# A helical minibinder against a PTS sugar transporter subunit IIA

A lone histidine sat in a loop at the binding site, with hydrophobic side chains and several arginines for company. It belonged to the target, PTS sugar transporter subunit IIA from Pediococcus acidilactici. All structures and outcomes here were computed, and none was confirmed by experiment.

Target sequence: MDPQLIQIDSVKKSYVTVLEEIVGSLTKQNILVNNPKILEMLVEREKMASTALNVVAIPHIAPNYVQKSAIALWLVPQGVQWLGNTVYVVIFLALTREQVAASREVYKILNRMVENTAFCQQLAQVATASKAMEHIQKFIQKEGD

Starting binder, 77 residues: NLKKEIKEFLKEIKKNDIMLLIGGPVVIDSIKELPDKEAEKLLKVVEEVLDEYEKEDPKNKYTKKVKKYLKKVLKSR

Predicted structure:
């Protein structure tokens, strides 16, 4: 996981603004194609069937909008209302077609995170991207045994 | 041939709940970009597969979420 893709957002925002910031960041990094429809599609997907599970939201986009695979992490210590959930961790999955099927270890880790509310709330309280990465690595290692 | 590929992919993503939650909508979105007649046929194939998965595991909330998305996609056509 690339620490440049970890953002700690201490300002109270709407989920649409959070998505807009993630899409903007990933577009600047040439991870997503530059297409204004991406944000529109993400918002419509959330309204149709929200990606929020407990305190984690897992927004994702069709592979044809993805130039290279990346996972972006937005930590929101104040929480953000994600339709019917208050979430503290937003994990944006930008996966190429090949990576959707191949990312099984990522999906296992995500499942564990979704089920561990205490870990996610603790993760959202770290002060820096470097500490967030360290926290995640310890979480992965602890269960990898 | 495409029908077979969709079924094999759905079987692969069934192995993990989060993979199903992510991969299911990815497949649905990809099918939506096909010509309407072909898309309608293949979306019904996806629906049949998800009905089967729910029958196998009726309490699976991830299958239910993907089915909810599919139902809304079908209604919006």
């Amino acid at each position: 996981m690339d620490p440049q893709l970890i953002q700690i957002d201490s300002v109270k925002k709407s989920y649409v603004t959070v998505l807009e910031e993630i899409v903007g960041s990933l577009t600047k990094q040439n991870i997503l194609v530059n297409n204004p429809k991406i944000l529109e599609m993400l918002v419509e997907r959330e309204k149709m069937a929200s990606t929020a599970l407990n305190v984690v939201a897992i927004p994702h986009i069709a592979p044809n909008y993805v130039q290279k695979s990346a996972i972006a992490l937005w930590l929101v210590p104040q929480g953000v209302q994600w339709l019917g959930n208050t979430v503290y961790v937003v994990i944006f999955l930008a996966l190429t077609r090949e990576q959707v099927a191949a990312s099984r270890e990522v999906y296992k880790i995500l499942n564990r995170m979704v089920e561990n509310t205490a870990f996610c709330q603790q993760l959202a309280q770290v002060a820096t991207a470097s500490k967030a990465m360290e926290h995640i690595q310890k979480f992965i290692q602890k269960e990898g045994d | 041939n495409l029908k077979k590929e969709i079924k094999e992919f759905l079987k692969e993503i069934k192995k993990n709940d989060i993979m199903l939650l992510i991969g299911g909508p990815v497949v649905i979105d990809s099918i939506k970009e096909l010509p309407d007649k072909e898309a309608e046929k293949l979306l019904k194939v996806v629906e049949e597969v998800l009905d089967e998965y729910e029958k196998e595991d009726p309490k699976n909330k991830y299958t239910k979420k993907v089915k909810k998305y599919l139902k809304k996609v079908l209604k919006s056509r």

Binder helix 2 initially lay across that histidine, H60, and nearby target residues including L53, I58 and Y107. Helix 1 met target A101 and R104, while helix 4 reached the stretch from target R45 to L53. Each variant was compared with the parent sequence, meaning the best design up to that point.

## Helix 2 and its neighbours

With L21Q in helix 2, predicted binding was much stronger. The leucine had only packed against target L53. Glutamine kept that contact and added hydrogen bonds to target N111 and E115, while the backbone of binder I18 also bonded to N111. An amide probably suited this border between greasy and polar surface because it could serve both sides. L21Q entered the parent sequence.

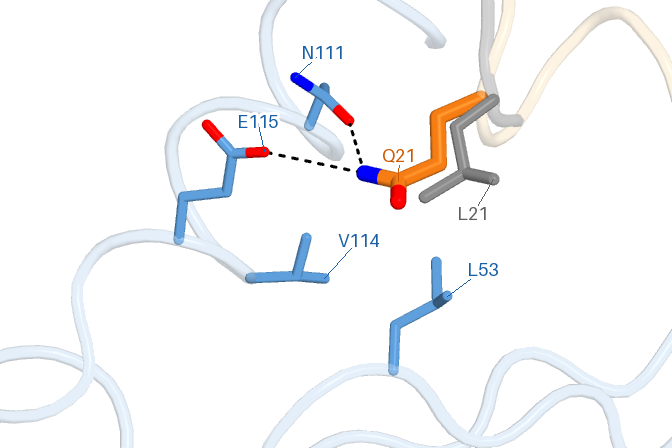
L21Q near target L53, N111 and E115, with the old binder laid onto the new pose, the old side chain gray, the new one orange and target residues blue. Only one of the repeated predictions is pictured each time, with dashes for its possible hydrogen bonds; the text counts only contacts that most of the models share.

V26L, further along helix 2, came out behind in the prediction and was dropped. Valine had rested on target H60 and Y107, whereas leucine touched H60 and V100 in a shifted pose. Binder E5 gained a salt bridge to target R104, but the backbone bond from binder I18 to target N111 disappeared. The longer side chain may have been hard to accommodate in this parent.

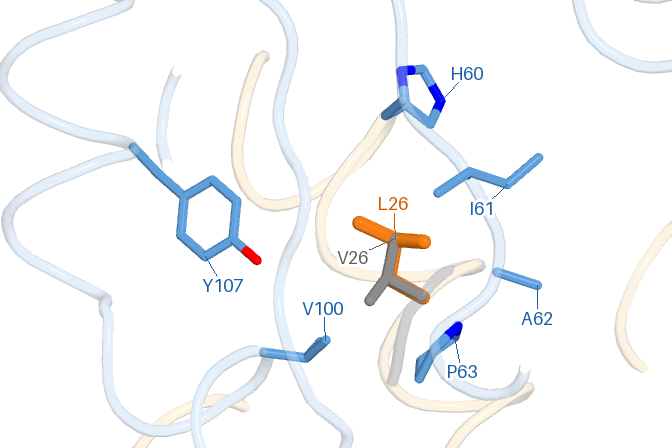
V26L among target H60, P63, V100 and Y107, with the old binder laid onto the new pose.

Together, E5Y in helix 1 and K65W in helix 4 lowered predicted affinity. Binder E5 had hardly reached the target, and tyrosine now lay against target R97, V100 and A101. Tryptophan, like the lysine before it, only grazed target L53. Binder L2 and I18 lost packing, so added aromatic bulk brought no net benefit, though neither mutation could be singled out.

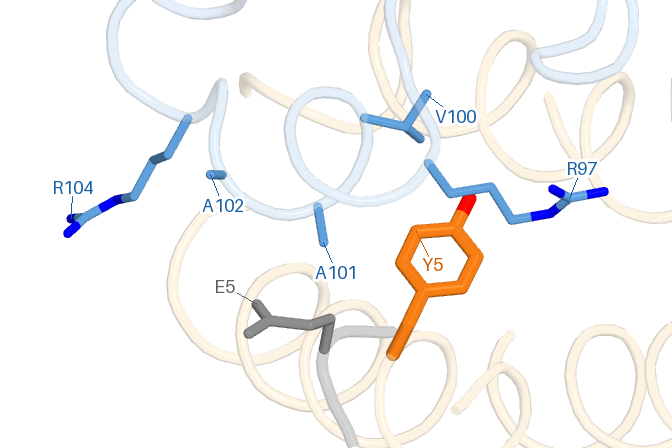
E5Y beside target R97, V100, A101 and R104.

Pairing I18L with G23A, both in helix 2, left predicted binding about the same. Leucine kept the backbone bond to target N111 but gave up the isoleucine's packing on K108, N111 and R112. Alanine's methyl group settled on target Y107, which glycine had scarcely reached. Gain and loss may have cancelled, and the parent sequence stayed.

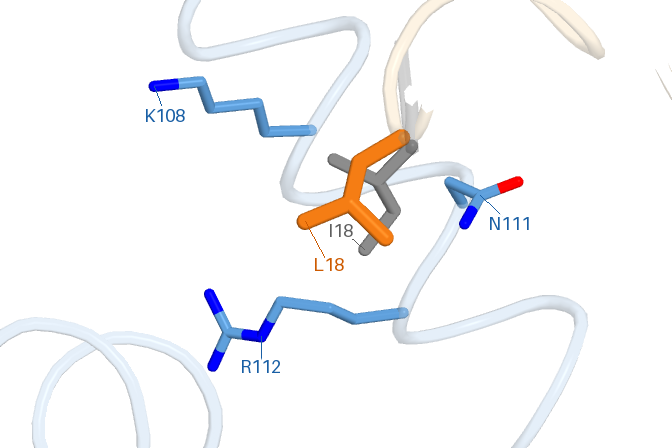
I18L beside target K108, N111 and R112.

## Around target R45

D29K in helix 2, combined with Y69L in helix 4, was predicted to destabilize the complex severely. In the parent sequence, binder D29 formed a salt bridge with target R45 and a hydrogen bond with H60, while binder Y69 hydrogen-bonded to R45 and packed on R45 and A49. The variant had no reliable placement on the target. A positive charge facing arginine and the loss of the tyrosine were both plausible causes.

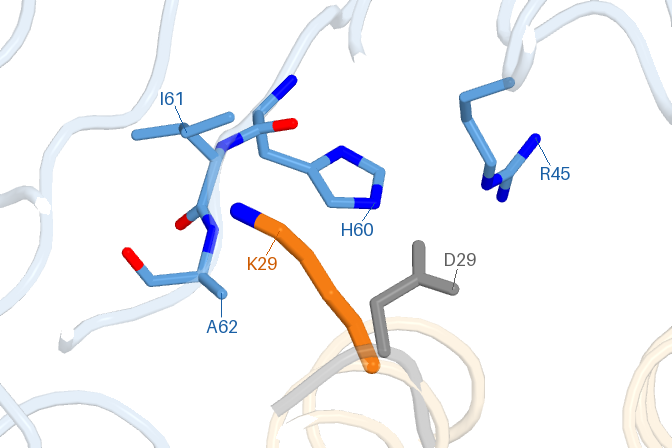
D29K near target R45 and H60, with the variant laid onto the earlier design's pose.

Y69K alone was predicted to bind far more weakly. Again the binder could not be positioned with confidence, so changing this tyrosine was enough to unsettle the model. Lysine lacked the flat ring and hydroxyl that had engaged target R45, and it probably added charge repulsion.

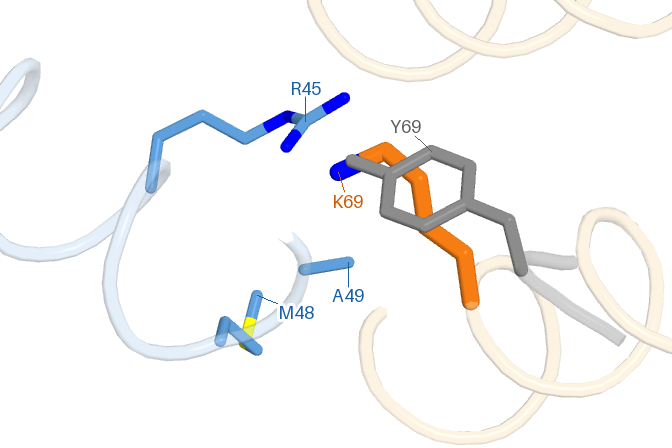
Y69K beside target R45, M48 and A49.

## Along the target surface from V100 to E115

E8N in helix 1 made no appreciable difference to predicted affinity and was not kept. Glutamate and asparagine both merely brushed target R104, so the charge at this position seemed to contribute little in this pose.

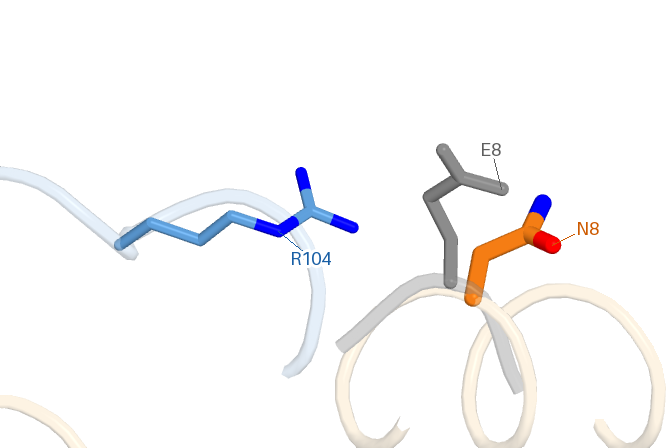
E8N near target R104.

A variant carrying N16S, in the loop before helix 2, and V26L came out behind in the prediction. Serine lost the asparagine's contact with target K108. Leucine kept target H60 and Y107 and added L93, but the backbone bond between binder I18 and target N111 was lost again. Since V26L had already fallen behind by itself, the serine was not necessarily at fault.

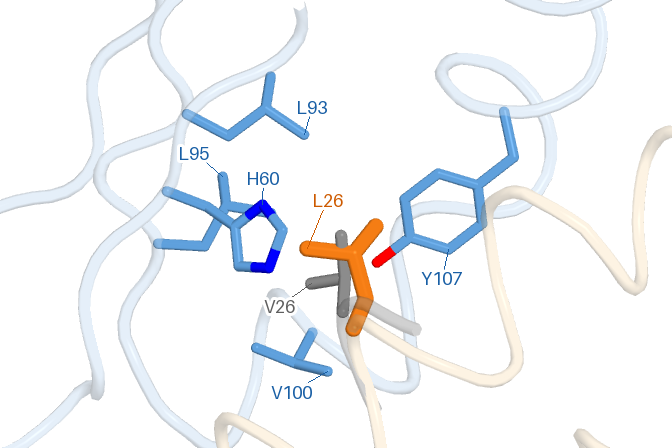
V26L among target H60, L93, V100 and Y107.

Predicted binding was weaker with Q21I. Isoleucine still packed on target L53 but could not make the glutamine's hydrogen bonds to N111 and E115. Both hydrocarbon side chains seen here, leucine and isoleucine, thus trailed glutamine, supporting the inference that its polar tip mattered.

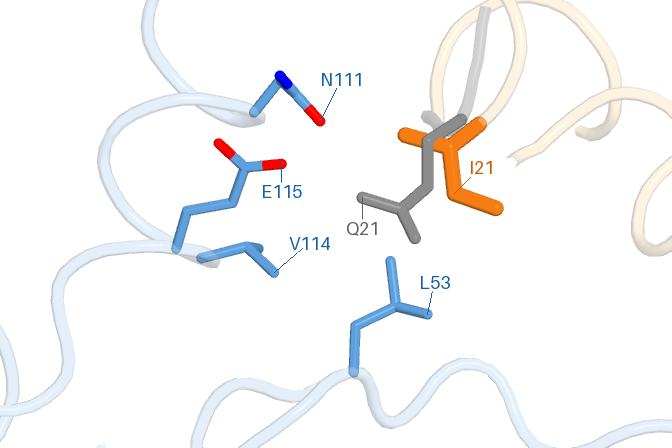
Q21I beside target L53, N111 and E115.

## Helix 4 and the facing edge of helix 2

K65V left the prediction essentially unchanged and was set aside. The lysine had been only marginally in contact with target L53, and valine had no consistent partner. This parent apparently depended little on the lysine.

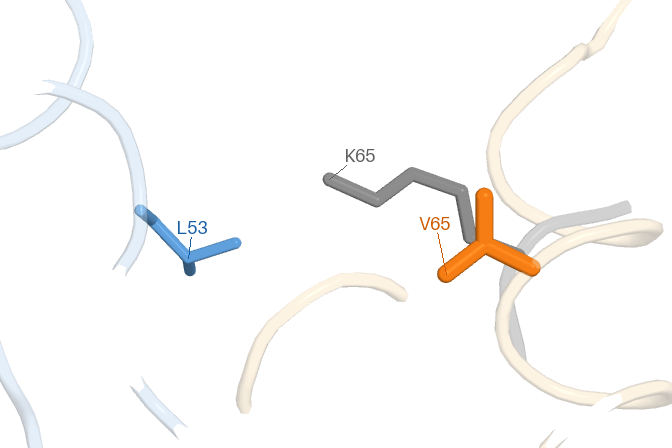
K65V near target L53.

For D29Y with Y69Q, predicted affinity was far lower. No trustworthy pose emerged. Tyrosine at binder position 29 removed the charge that had paired with target R45, while glutamine at 69 offered hydrogen bonding without a ring. Either could have contributed, since the aspartate was not changed alone.

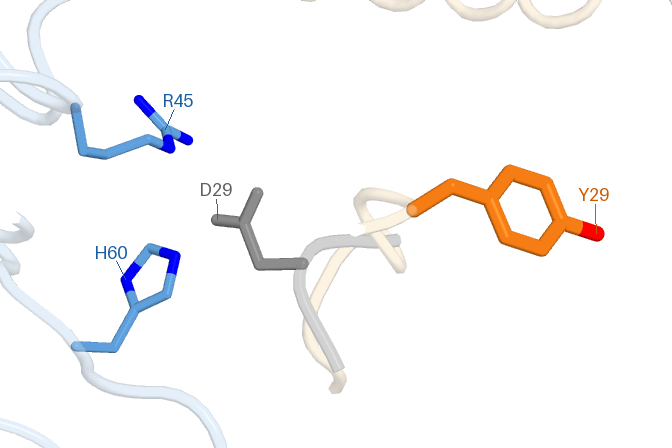
D29Y near target R45 and H60, with the variant laid onto the earlier design's pose.

Y69H and K72F, both in helix 4, together came out far behind in the prediction. The binder's placement was again uncertain. Histidine retained a ring but had less reach than tyrosine toward target R45, and phenylalanine could not reproduce the lysine's hydrogen bond to the backbone of target M48. The loss matched that of the other Y69 replacements, although K72F might have shared the responsibility.

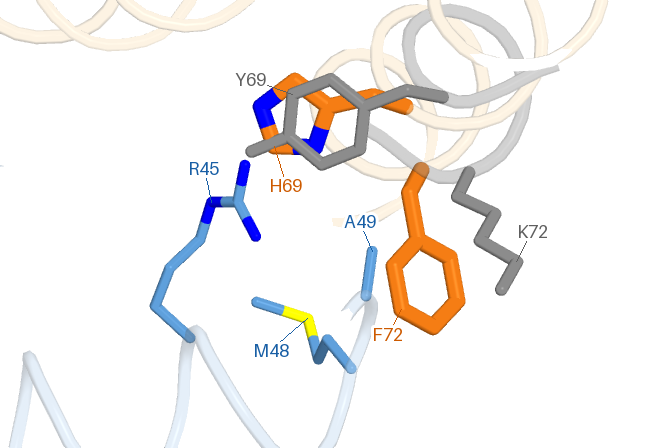
Y69H and K72F beside target R45, M48 and A49.

## Helix 2 and the segments flanking it

The helix 2 pair I22M and S30W was predicted to bind more weakly. Methionine kept the isoleucine's contacts with target I58, L110, N111 and V114 and added L53 and Y107. Tryptophan added target R97 to the serine's P63 and V100. However, binder I18 lost its backbone bond to target N111, and the larger side chains may have disturbed the seating of the helix. Broader contact did not mean a better prediction.

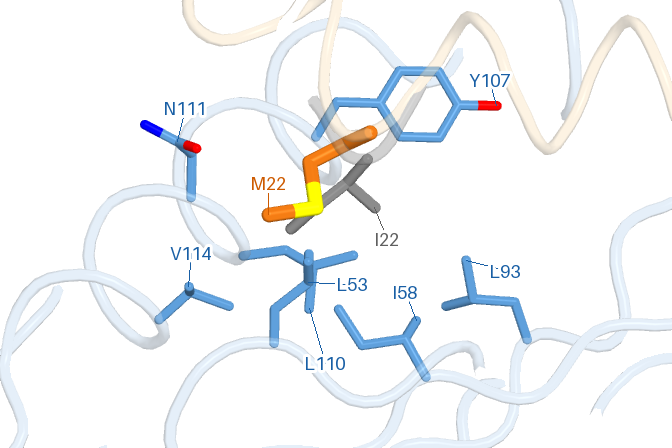
I22M among target L53, I58, Y107, L110, N111 and V114.

N16L with P25F was predicted to stabilize the complex. In the binder loop, leucine packed on target Y107 as well as K108. In helix 2, proline had only skimmed target R45 and H60, whereas phenylalanine lay against R45, A49 and T51. The pose shifted, bringing binder I13 onto target Y107 and binder I18 onto L53 and V114. Better hydrophobic coverage and removal of a helix-straining proline could both have helped, but the two mutations were not separated. Both joined the parent sequence.

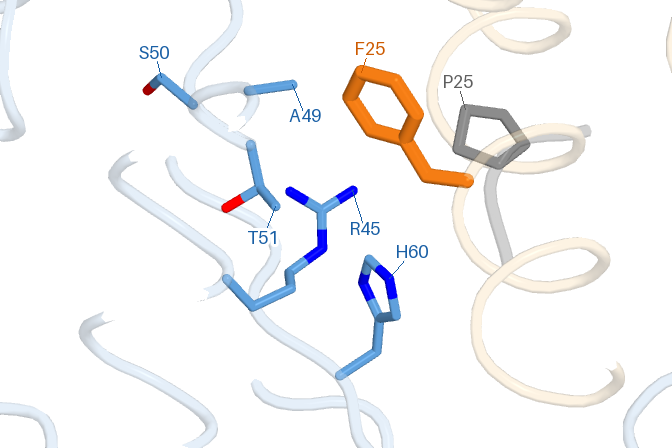
P25F beside target R45, A49, T51 and H60.

Predicted binding became much weaker with F9Y in helix 1 and L16V in the loop. Tyrosine kept the phenylalanine's contact with target Y107 and added A101, but the shorter valine lost hold of Y107 and K108. The pose moved, and binder I13 also left Y107. Lost packing around that ring was a plausible cause, though the new hydroxyl could have played a part.

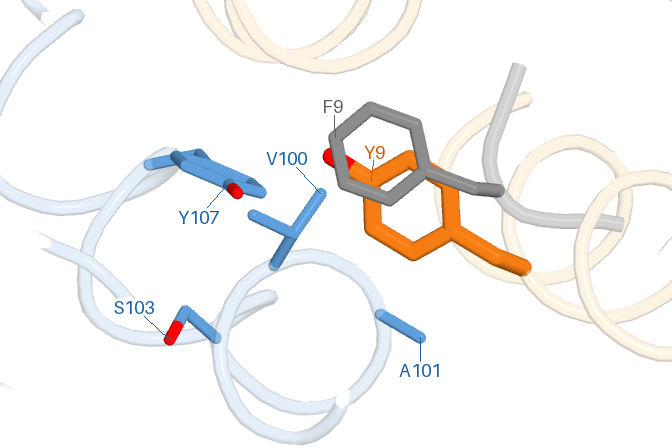
F9Y beside target V100, A101 and Y107.

V26L, this time with K65E, came out ahead in the prediction. Leucine touched target H60 and V100, just as valine did in this parent. Glutamate packed on target A49, where lysine had lacked a lasting contact, and binder E5 and F9 gained packing on target A101. An acid might have suited the neighbourhood of target R45, or the pose adopted after N16L and P25F might have made room for leucine. The contacts did not distinguish these explanations, and both mutations were carried forward.

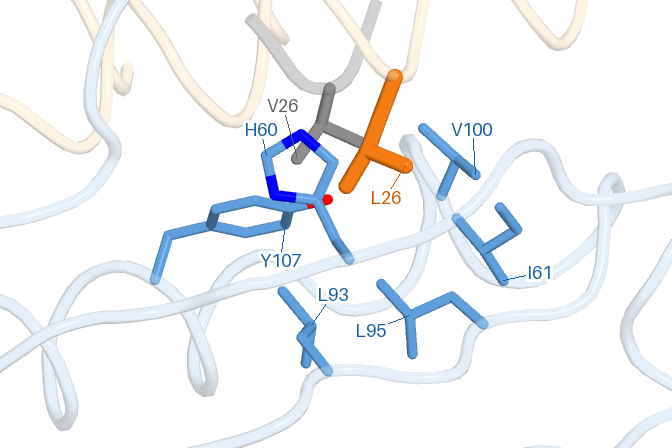
V26L among target H60, L93, V100 and Y107.

I18N in helix 2 with T63I in helix 4 gave much lower predicted affinity. Binder I18 had by now been packing on target T51, A52 and L53. In a shifted pose, asparagine instead hydrogen-bonded to target N111 and E115 and touched V114, while binder Q21 lost its bond to target R45. Neither residue at binder position 63 made a persistent target contact. Losing the hydrophobic contact at 18 seemed the likelier cause, although an indirect effect of T63I remained possible.

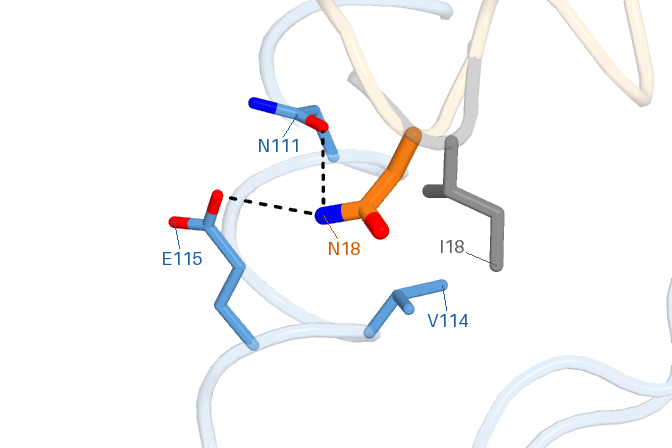
I18N near target N111, V114 and E115, with the old binder laid onto the new pose.

## The interface as a whole

The best design carried N16L, L21Q, P25F, V26L and K65E. It had a confidently modelled interface and was predicted to bind much more tightly than the starting binder.

Final sequence: NLKKEIKEFLKEIKKLDIMLQIGGFLVIDSIKELPDKEAEKLLKVVEEVLDEYEKEDPKNKYTKEVKKYLKKVLKSR

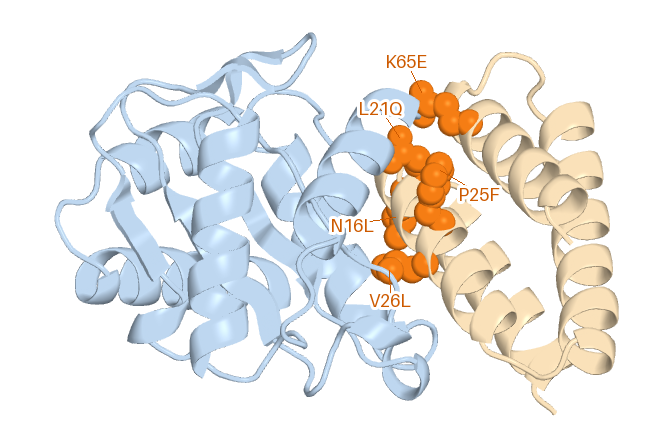
The final complex, with the target pale blue, the binder pale orange and side chains that differ from the start as orange spheres.

The predictions favored hydrophobic cover for target Y107, supplied by binder F9, I13, L16 and M19. Along helix 2, they favored I18 on the target loop from T51 to L53, I22 and L26 against H60, and an aromatic F25 against R45, M48 and A49. Binder E8, E12 and E33 supplied acidic partners for target R104 and R97. Several of these preferences rested on modelled contacts or paired mutations alone, including the one for E65.

Single mutations gave firmer support for glutamine at binder position 21 and tyrosine at 69. Their partners changed with the pose: Q21 ended up hydrogen-bonded to target R45 and the S50 backbone, and Y69 packed on M48. The predictions argued against replacing that tyrosine or making position 21 purely hydrophobic and, less directly, against shortening L16 or making I18 polar. Extra bulk was no dependable gain, and leucine at 26 was favored only in company with L16, F25 and E65.